The target is trophozoite antigen GTA-1, from Hexamitidae.

Target sequence: MDADRTPVAKIWPVEFWSKHDVSVWLSSIDMKKYNQQLRKHDVCGRSLMLLTEDDLKQMGIDSLGDRKALLYEIKRLDRWDGFLWRTELTEENSGEIVTLELIMSLAPNHMSAICTVRNASGAEEIPAIKVKWIFSQGTTSEHDDVIERFSTCAMYDTKQSRSIIRLPCPVSDAEVEVELA

Starting minibinder: MSKKKRKSLKIKFDLDAMRKIRKKYYKELRKLLDKAGDDEKEIDKIKKEIYKKMQKAQDPYVKYSD

Here is the predicted structure of the unmutated complex.
Amino acid sequence: MDADRTPVAKIWPVEFWSKHDVSVWLSSIDMKKYNQQLRKHDVCGRSLMLLTEDDLKQMGIDSLGDRKALLYEIKRLDRWDGFLWRTELTEENSGEIVTLELIMSLAPNHMSAICTVRNASGAEEIPAIKVKWIFSQGTTSEHDDVIERFSTCAMYDTKQSRSIIRLPCPVSDAEVEVELA
Amino acid sequence: MSKKKRKSLKIKFDLDAMRKIRKKYYKELRKLLDKAGDDEKEIDKIKKEIYKKMQKAQDPYVKYSD
Repeated sequence: MDADRTPVAKIWPVEFWSKHDVSVWLSSIDMKKYNQQLRKHDVCGRSLMLLTEDDLKQMGIDSLGDRKALLYEIKRLDRWDGFLWRTELTEENSGEIVTLELIMSLAPNHMSAICTVRNASGAEEIPAIKVKWIFSQGTTSEHDDVIERFSTCAMYDTKQSRSIIRLPCPVSDAEVEVELA
Repeated sequence: MSKKKRKSLKIKFDLDAMRKIRKKYYKELRKLLDKAGDDEKEIDKIKKEIYKKMQKAQDPYVKYSD
């Protein structure tokens, strides 16, 4: 349930997040208990980034620890102007379908890509898969940066099958090579 | 070994073209969301429709190869 909504929230810049999208995000950081407070005060993505500790107090978030944790998570929000690309691969022997998902953040001071691999059925295991990303700038020279391999055994927690790739420069092309074991 | 290499896949993304397409659709999205106000159902509908159009427009710039 939550996994299906997380990619949508991650592909839109925070400024386009609705009150619902903020609620989904709160669940992802274990702050679901504050959904009503943020909804009551009409907190959408635009206002989320402007919240202060005093605002949180006024909203009825009385725990100092929770206020600090929430502000920390807000500060961690990437300014996503991202590409989401999703594809599926079929493991020949089992017929299992693996979903490969790329989300790229193109913020001026923080260029990264998030690659997620999961079983499309939602099963706990994924087949062995090797994923290599190649990012390049422009036309004539290429800088390969990152090689990532994802495990054959994972829970529904995509964090275990997830990699973050820091990009050394602005890139105009990305290439991914995927090989199922 | 099979020539089709069904257990591997190479995908190339033209990120510059995709970025231009996303900027165009973000502009449209803002206009539509401003009209929708706080209507959560309409917001969700708009986002789904824009996402579908944007992904389709990006498809030619994602190329598959052996």

All structures and effects here were computed, not measured, with each effect coming from a comparison of predicted interfaces.

The first trial made Met18Val + Arg19Ser in the binder's first helix. Met18 had packed on target Phe83, while Arg19 lay against target Leu106 and hydrogen-bonded to the backbone of Val171. Predicted affinity barely moved, and the starting sequence remained the working design. Val18 still reached Phe83, but Ser19 only grazed target His110. New contacts elsewhere may have offset the loss.

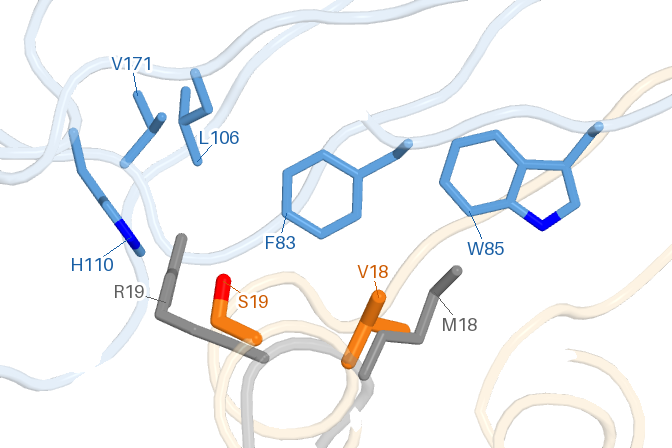
Met18Val + Arg19Ser near target Phe83, Leu106, His110 and Val171, with old side chains gray, new ones orange and target residues blue. These views use one predicted model apiece and draw its polar contacts as dashes; the description keeps to bonds found in a majority of the models.

Lys4His changed a binder loop residue that had no steady contact with the target. Predicted affinity rose, and the mutation was kept. The backbone of His4 hydrogen-bonded to target Thr90, so the gain may have come from settling a loose end rather than from the ring itself.

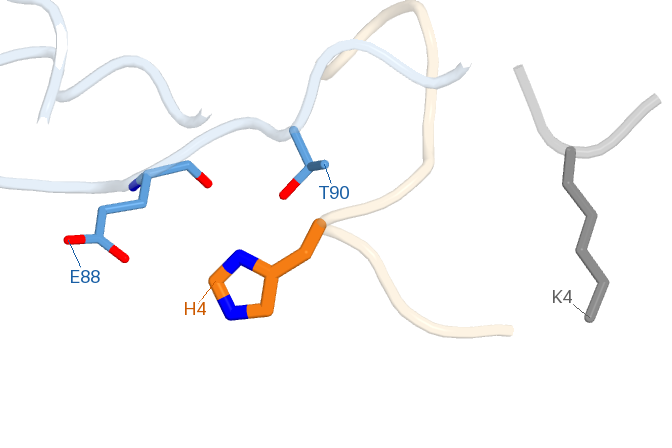
Lys4His beside target Glu88 and Thr90.

His4Ala + Leu15Asp altered that position again, along with a first-helix leucine that packed on target Ser172, Asp173 and Ala174. The pair was expected to reduce affinity and was dropped. The binder shifted, Ala4 lost Thr90, and Asp15 merely brushed target Pro108. A carboxylate probably suited the leucine's site poorly, though either mutation could have contributed.

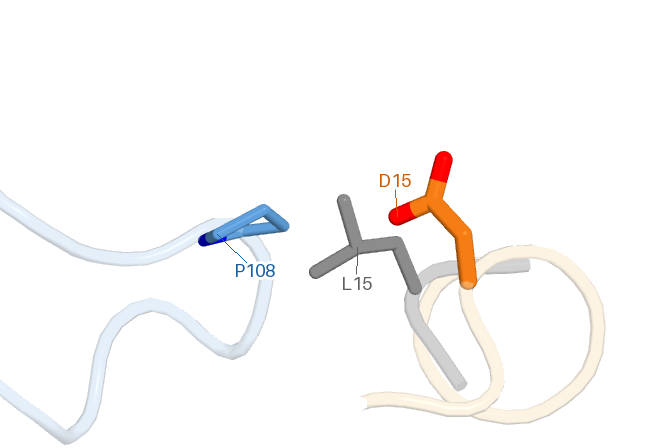
Leu15Asp with target Pro108.

Lys47Arg came next, in the second helix. The lysine had packed on target Trp12, hydrogen-bonded to the backbone of Phe16 and formed a salt bridge with Asp21. The change was expected to enhance affinity and joined the working design. Arg47 retained these contacts and also reached target Val8. Its broad guanidinium group plausibly added packing while preserving the charge.

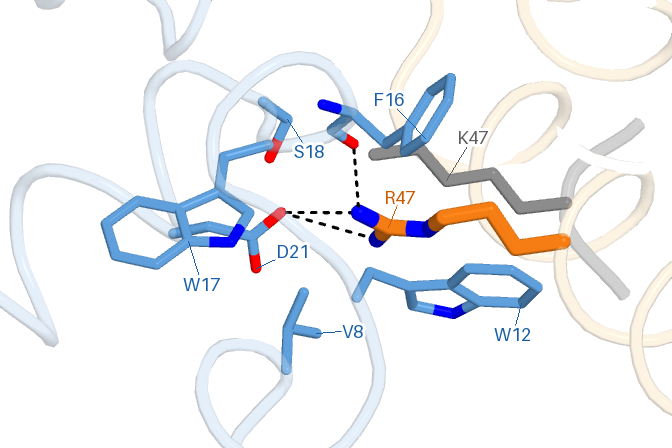
Lys47Arg among target Val8, Trp12, Phe16 and Asp21.

In Arg6Phe + Arg22Ile, Arg6 had hardly touched target Glu91 and Glu92 from its loop, while Arg22, in the first helix, packed on target Phe83 and bonded to the Gly82 backbone. Predicted affinity stayed about level, so neither was adopted. Phe6 settled against target Leu89, Ile129 and Val178, and Ile22 lay on Phe83 and Leu106 without the hydrogen bond. Gains and losses may have cancelled.

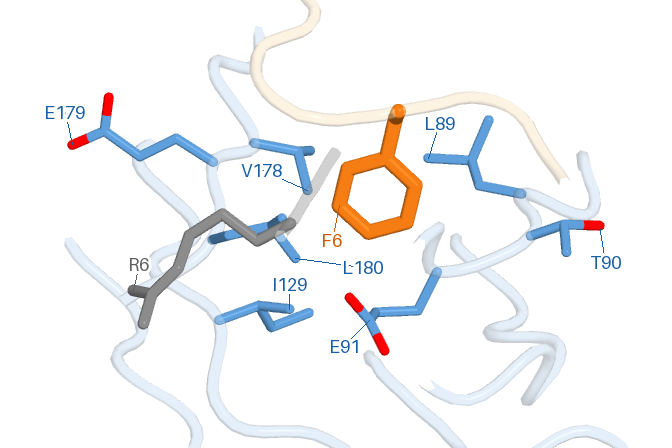
Arg6Phe with target Leu89, Thr90, Glu91, Ile129 and Val178.

Phe13Tyr + Arg30Lys followed. Phe13, on the binder's first strand, had sat among target Phe83, Trp85, Leu102, Met104 and Ala174, and Arg30, in the first helix, rested on target Phe16. Predicted affinity fell, and the pair was discarded. Tyr13 lost Phe83 and Leu102, perhaps because its hydroxyl suited this oily pocket poorly. Lys30 left Phe16 and paired with target Glu15, but also lay near the like-charged Arg46.

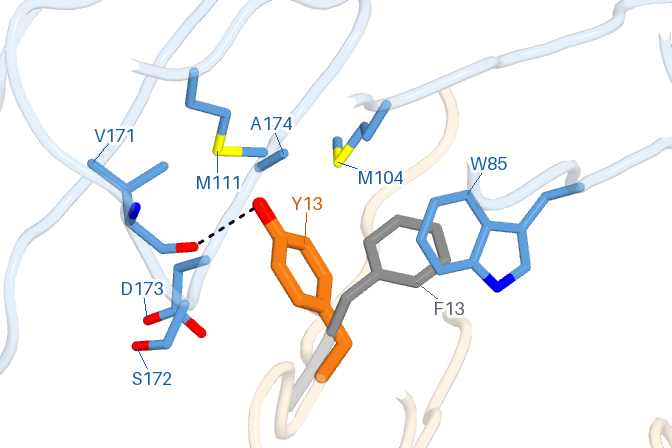
Phe13Tyr beside target Trp85, Met104 and Ala174.

Asp38Tyr + Tyr51Phe replaced a loop aspartate salt-bridged to target Lys19, and a second-helix tyrosine that packed on target Ile11 and Trp12 and bonded to the Leu84 backbone. Together they raised predicted affinity, and both were carried forward. Tyr38 lay against target Lys19 and Asp42, while Phe51 packed on Ala3, Ile11, Trp12 and Leu84. Farther away, binder Arg6 engaged target Glu91, Leu180 and Ala181. Broader packing may have outweighed the lost polar bonds, but neither mutation was tested alone.

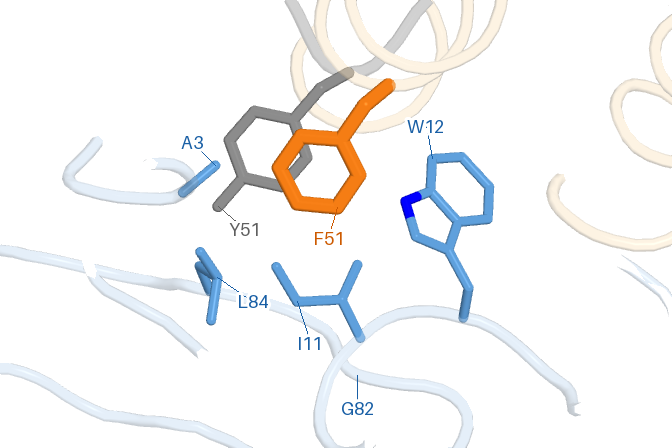
Tyr51Phe among target Ala3, Ile11, Trp12 and Leu84.

Arg22Met + Tyr26Pro fell within the first helix. Arg22 by then formed a salt bridge with target Asp81, and Tyr26 hydrogen-bonded to the same aspartate while packing on target Trp12, Pro13 and Phe16. Predicted affinity dropped sharply, and the working design stood. The binder shifted, Met22 lay on target Gly82 and Phe83, and Pro26 scarcely reached Phe16. Neither held Asp81, and proline, which lacks a backbone NH, probably disturbed the helix.

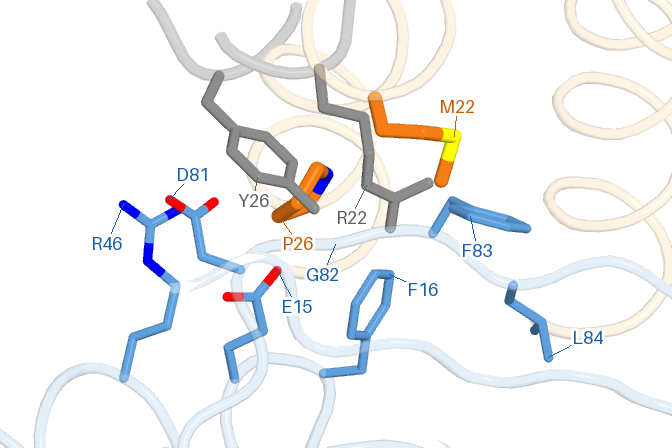
Arg22Met + Tyr26Pro near target Phe16, Asp81, Gly82 and Phe83.

Phe13His + Phe51Leu exchanged the ring in the target's Trp85 pocket and the ring beside its Ile11 and Trp12. A large reduction in affinity was predicted, and both were rejected. His13 bonded to the target's Ala174 backbone but packed only on Trp85, and Leu51 kept only Trp12. The smaller side chains likely left both hydrophobic sites underfilled.

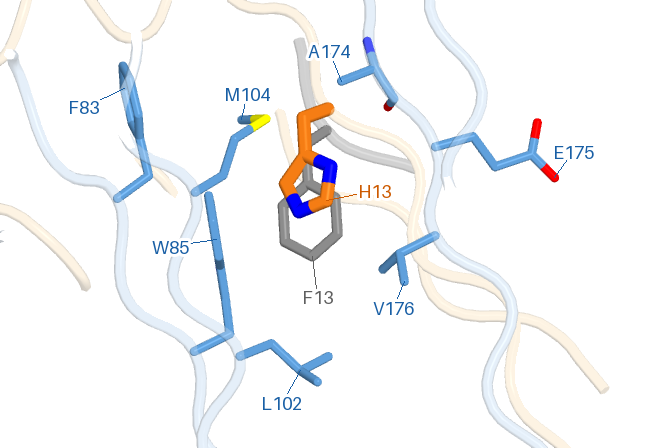
Phe13His with target Phe83, Trp85, Leu102, Met104 and Ala174.

Lys7Tyr + Asp34Asn involved a loop lysine that skimmed the target around Leu89 and Leu180, and a first-helix aspartate salt-bridged to target Arg46. Expected affinity declined, so the pair was set aside. Tyr7 packed on target Leu89, Val98 and Leu180, but neighbouring Arg6 lost its hold on Leu180 and Ala181, and Asn34 offered Arg46 only a neutral hydrogen bond. The new packing apparently did not repay these losses.

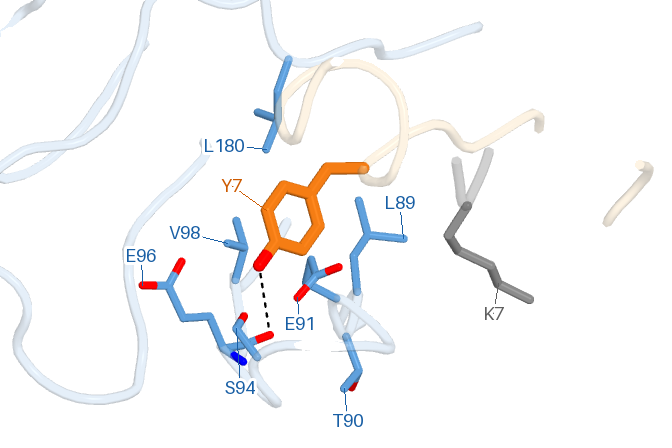
Lys7Tyr beside target Leu89, Thr90, Val98 and Leu180.

Arg22Pro removed the arginine that touched target Asp81, Gly82 and Leu106. Predicted affinity fell steeply, and the arginine stayed. Pro22 made only glancing contact with target Phe83, and binder Phe13 lost part of its pocket. Since isoleucine had been tolerated here in an earlier pair, helix distortion probably mattered beyond the loss of charge.

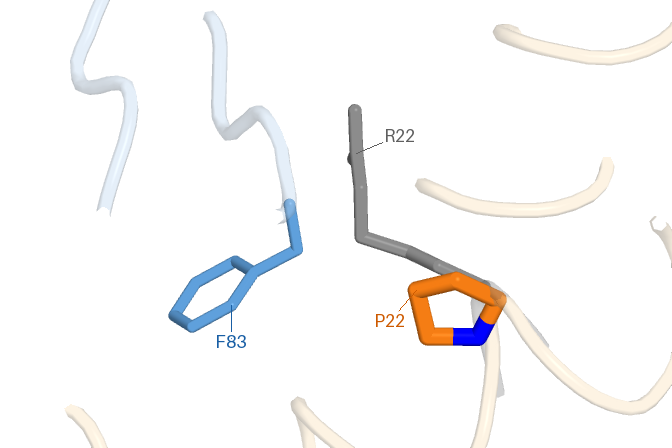
Arg22Pro next to target Phe83.

Glu40Val + Lys48Asn neutralized two second-helix residues. Glu40 had paired with target Arg39 and bonded to the His20 backbone, and Lys48 had paired with target Asp4. The mutations were expected to reduce affinity greatly and were not kept. Val40 packed on target Ser18, Lys19 and His20, while Asn48 found no steady partner. The lost salt bridges were the likely cause, though their shares could not be separated.

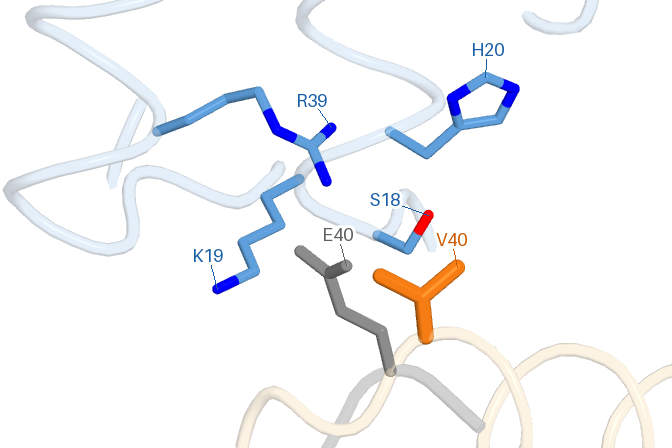
Glu40Val with target Ser18, Lys19, His20 and Arg39.

Tyr26Glu put an acid in place of the ring that spanned target Trp12, Pro13, Phe16 and Asp81. Predicted affinity plunged, and the tyrosine was retained. Glu26 still touched Trp12 and Phe16 but brought its negative charge close to Asp81. Repulsion there probably compounded the loss of aromatic packing and the hydrogen bond.

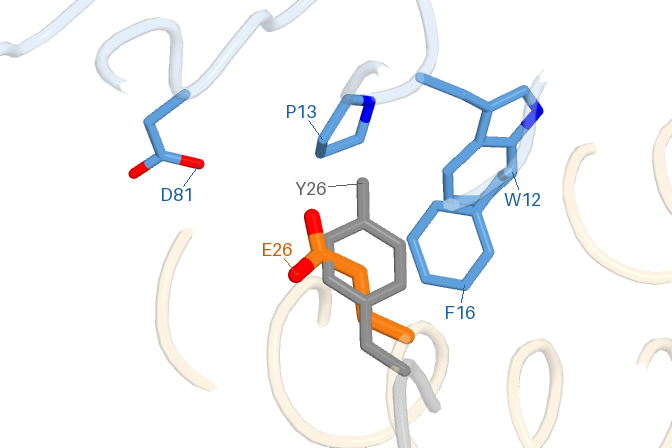
Tyr26Glu among target Trp12, Pro13, Phe16 and Asp81.

Leu15Tyr enlarged a residue nestled against target Leu106, Met111 and the stretch from Val171 to Ala174. This lowered predicted affinity and was abandoned. Tyr15 kept its backbone bond to target Ser172 but packed on Phe83 and Met104 instead, suggesting that the ring did not fit the leucine's niche.

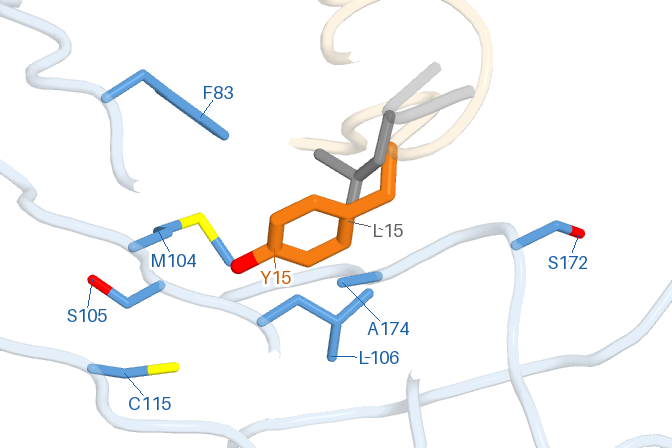
Leu15Tyr near target Phe83, Met104, Leu106 and Ser172.

Leu29Ile reshaped a first-helix side chain resting on target Trp12 and Phe16. Affinity was predicted to fall, so leucine remained. Ile29 touched the same residues, leaving the local contacts no explanation to offer. Binder Arg6 lost its distant contacts, but it did so in many variants, which made that a weak clue.

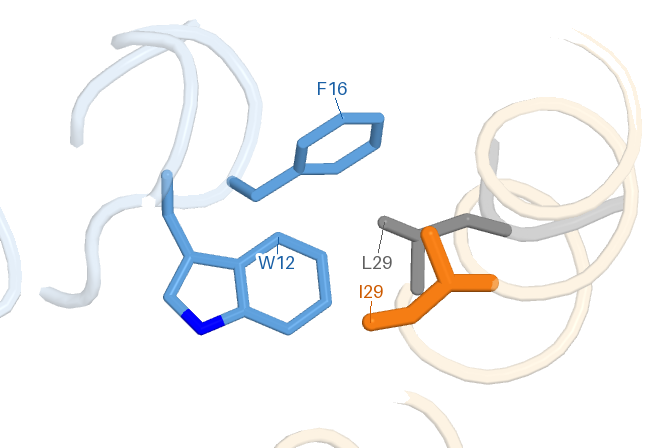
Leu29Ile against target Trp12 and Phe16.

Leu15Ile tried the same swap in the niche by target Leu106, Met111 and Val171. It was expected to reduce affinity and was not adopted. Ile15 preserved the leucine's contacts and added target Phe83, so lost packing at this site was not the explanation. Branching next to the backbone may have suited the helix less well.

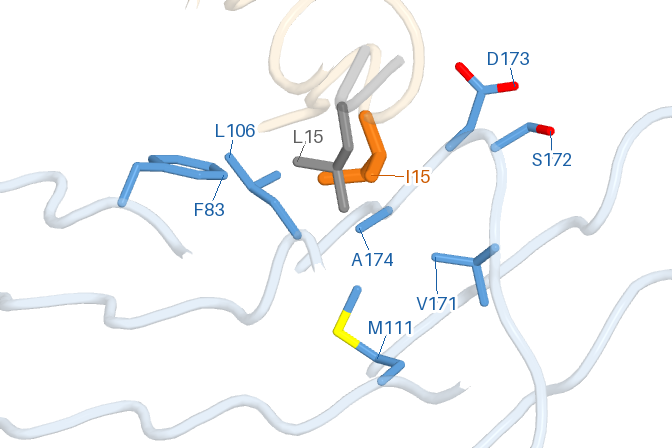
Leu15Ile with target Phe83, Leu106, Met111 and Val171 to Ala174.

Lys12Ser shortened a first-strand residue that lay on target Glu175. Predicted affinity went down, and the working design was unchanged. Ser12 barely reached target Ala174 and Glu175. The long, positive lysine presumably complemented this acidic strand better.

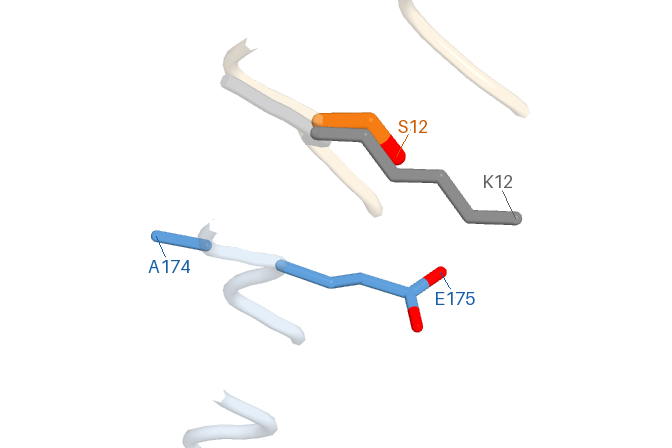
Lys12Ser beside target Ala174 and Glu175.

Phe13Leu + Tyr26Lys replaced the ring in the target's Trp85 pocket and the ring bridging its Trp12 and Asp81. The predicted loss of affinity was large, and neither was kept. Leu13 packed only on target Met104 and Ala174, and Lys26 only on Phe16, forming no salt bridge with Asp81. Both sites seemed to need aromatic bulk, although this trial could not apportion the loss.

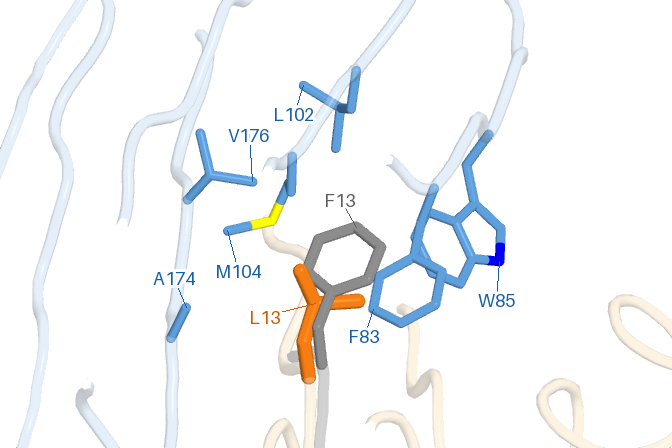
Phe13Leu among target Phe83, Trp85, Leu102, Met104 and Ala174.

The best design overall carried Lys4His + Asp38Tyr + Lys47Arg + Tyr51Phe. Its predicted affinity was far above that of the starting design, and its interface was modelled with confidence, although His4 no longer made steady contact with the target.

Final sequence: MSKHKRKSLKIKFDLDAMRKIRKKYYKELRKLLDKAGYDEKEIDKIRKEIFKKMQKAQDPYVKYSD

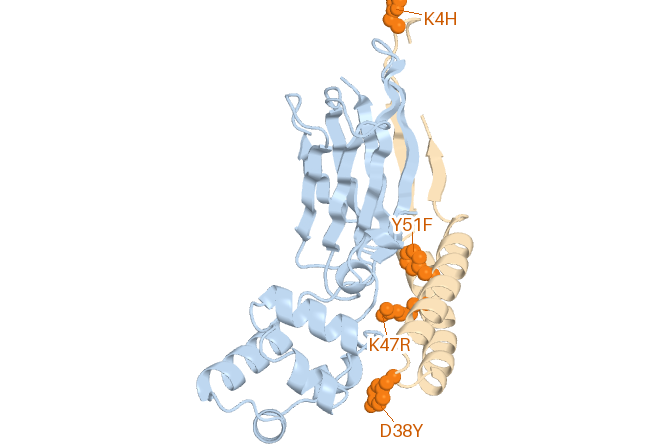
The whole final complex, with the target pale blue, the binder pale orange and side chains that differ from the start shown as orange spheres.

The predictions favored a binder whose first strand paired, backbone to backbone, with the target strand from Ser172 to Val178. Along that edge, they favored lysine at binder position 12 beside target Glu175, phenylalanine at 13 in the pocket of target Phe83, Trp85, Leu102 and Met104, and leucine at 15 against target Leu106 and Met111.

Around target Trp12 and Phe16, the preferred binder residues were Tyr26, whose hydroxyl could reach target Asp81, along with Leu29, Phe51 and Arg47, which also paired with target Asp21. Binder Tyr38 beside target Lys19 was supported only together with Phe51. Trials with paired mutations also favored keeping the salt bridges from binder Asp34, Glu40 and Lys48 to target Arg46, Arg39 and Asp4, respectively.

The predictions argued against proline in the first helix, an acid facing target Asp81, smaller or more polar replacements for binder Phe13 and Tyr26, and even isoleucine in place of binder Leu15 or Leu29.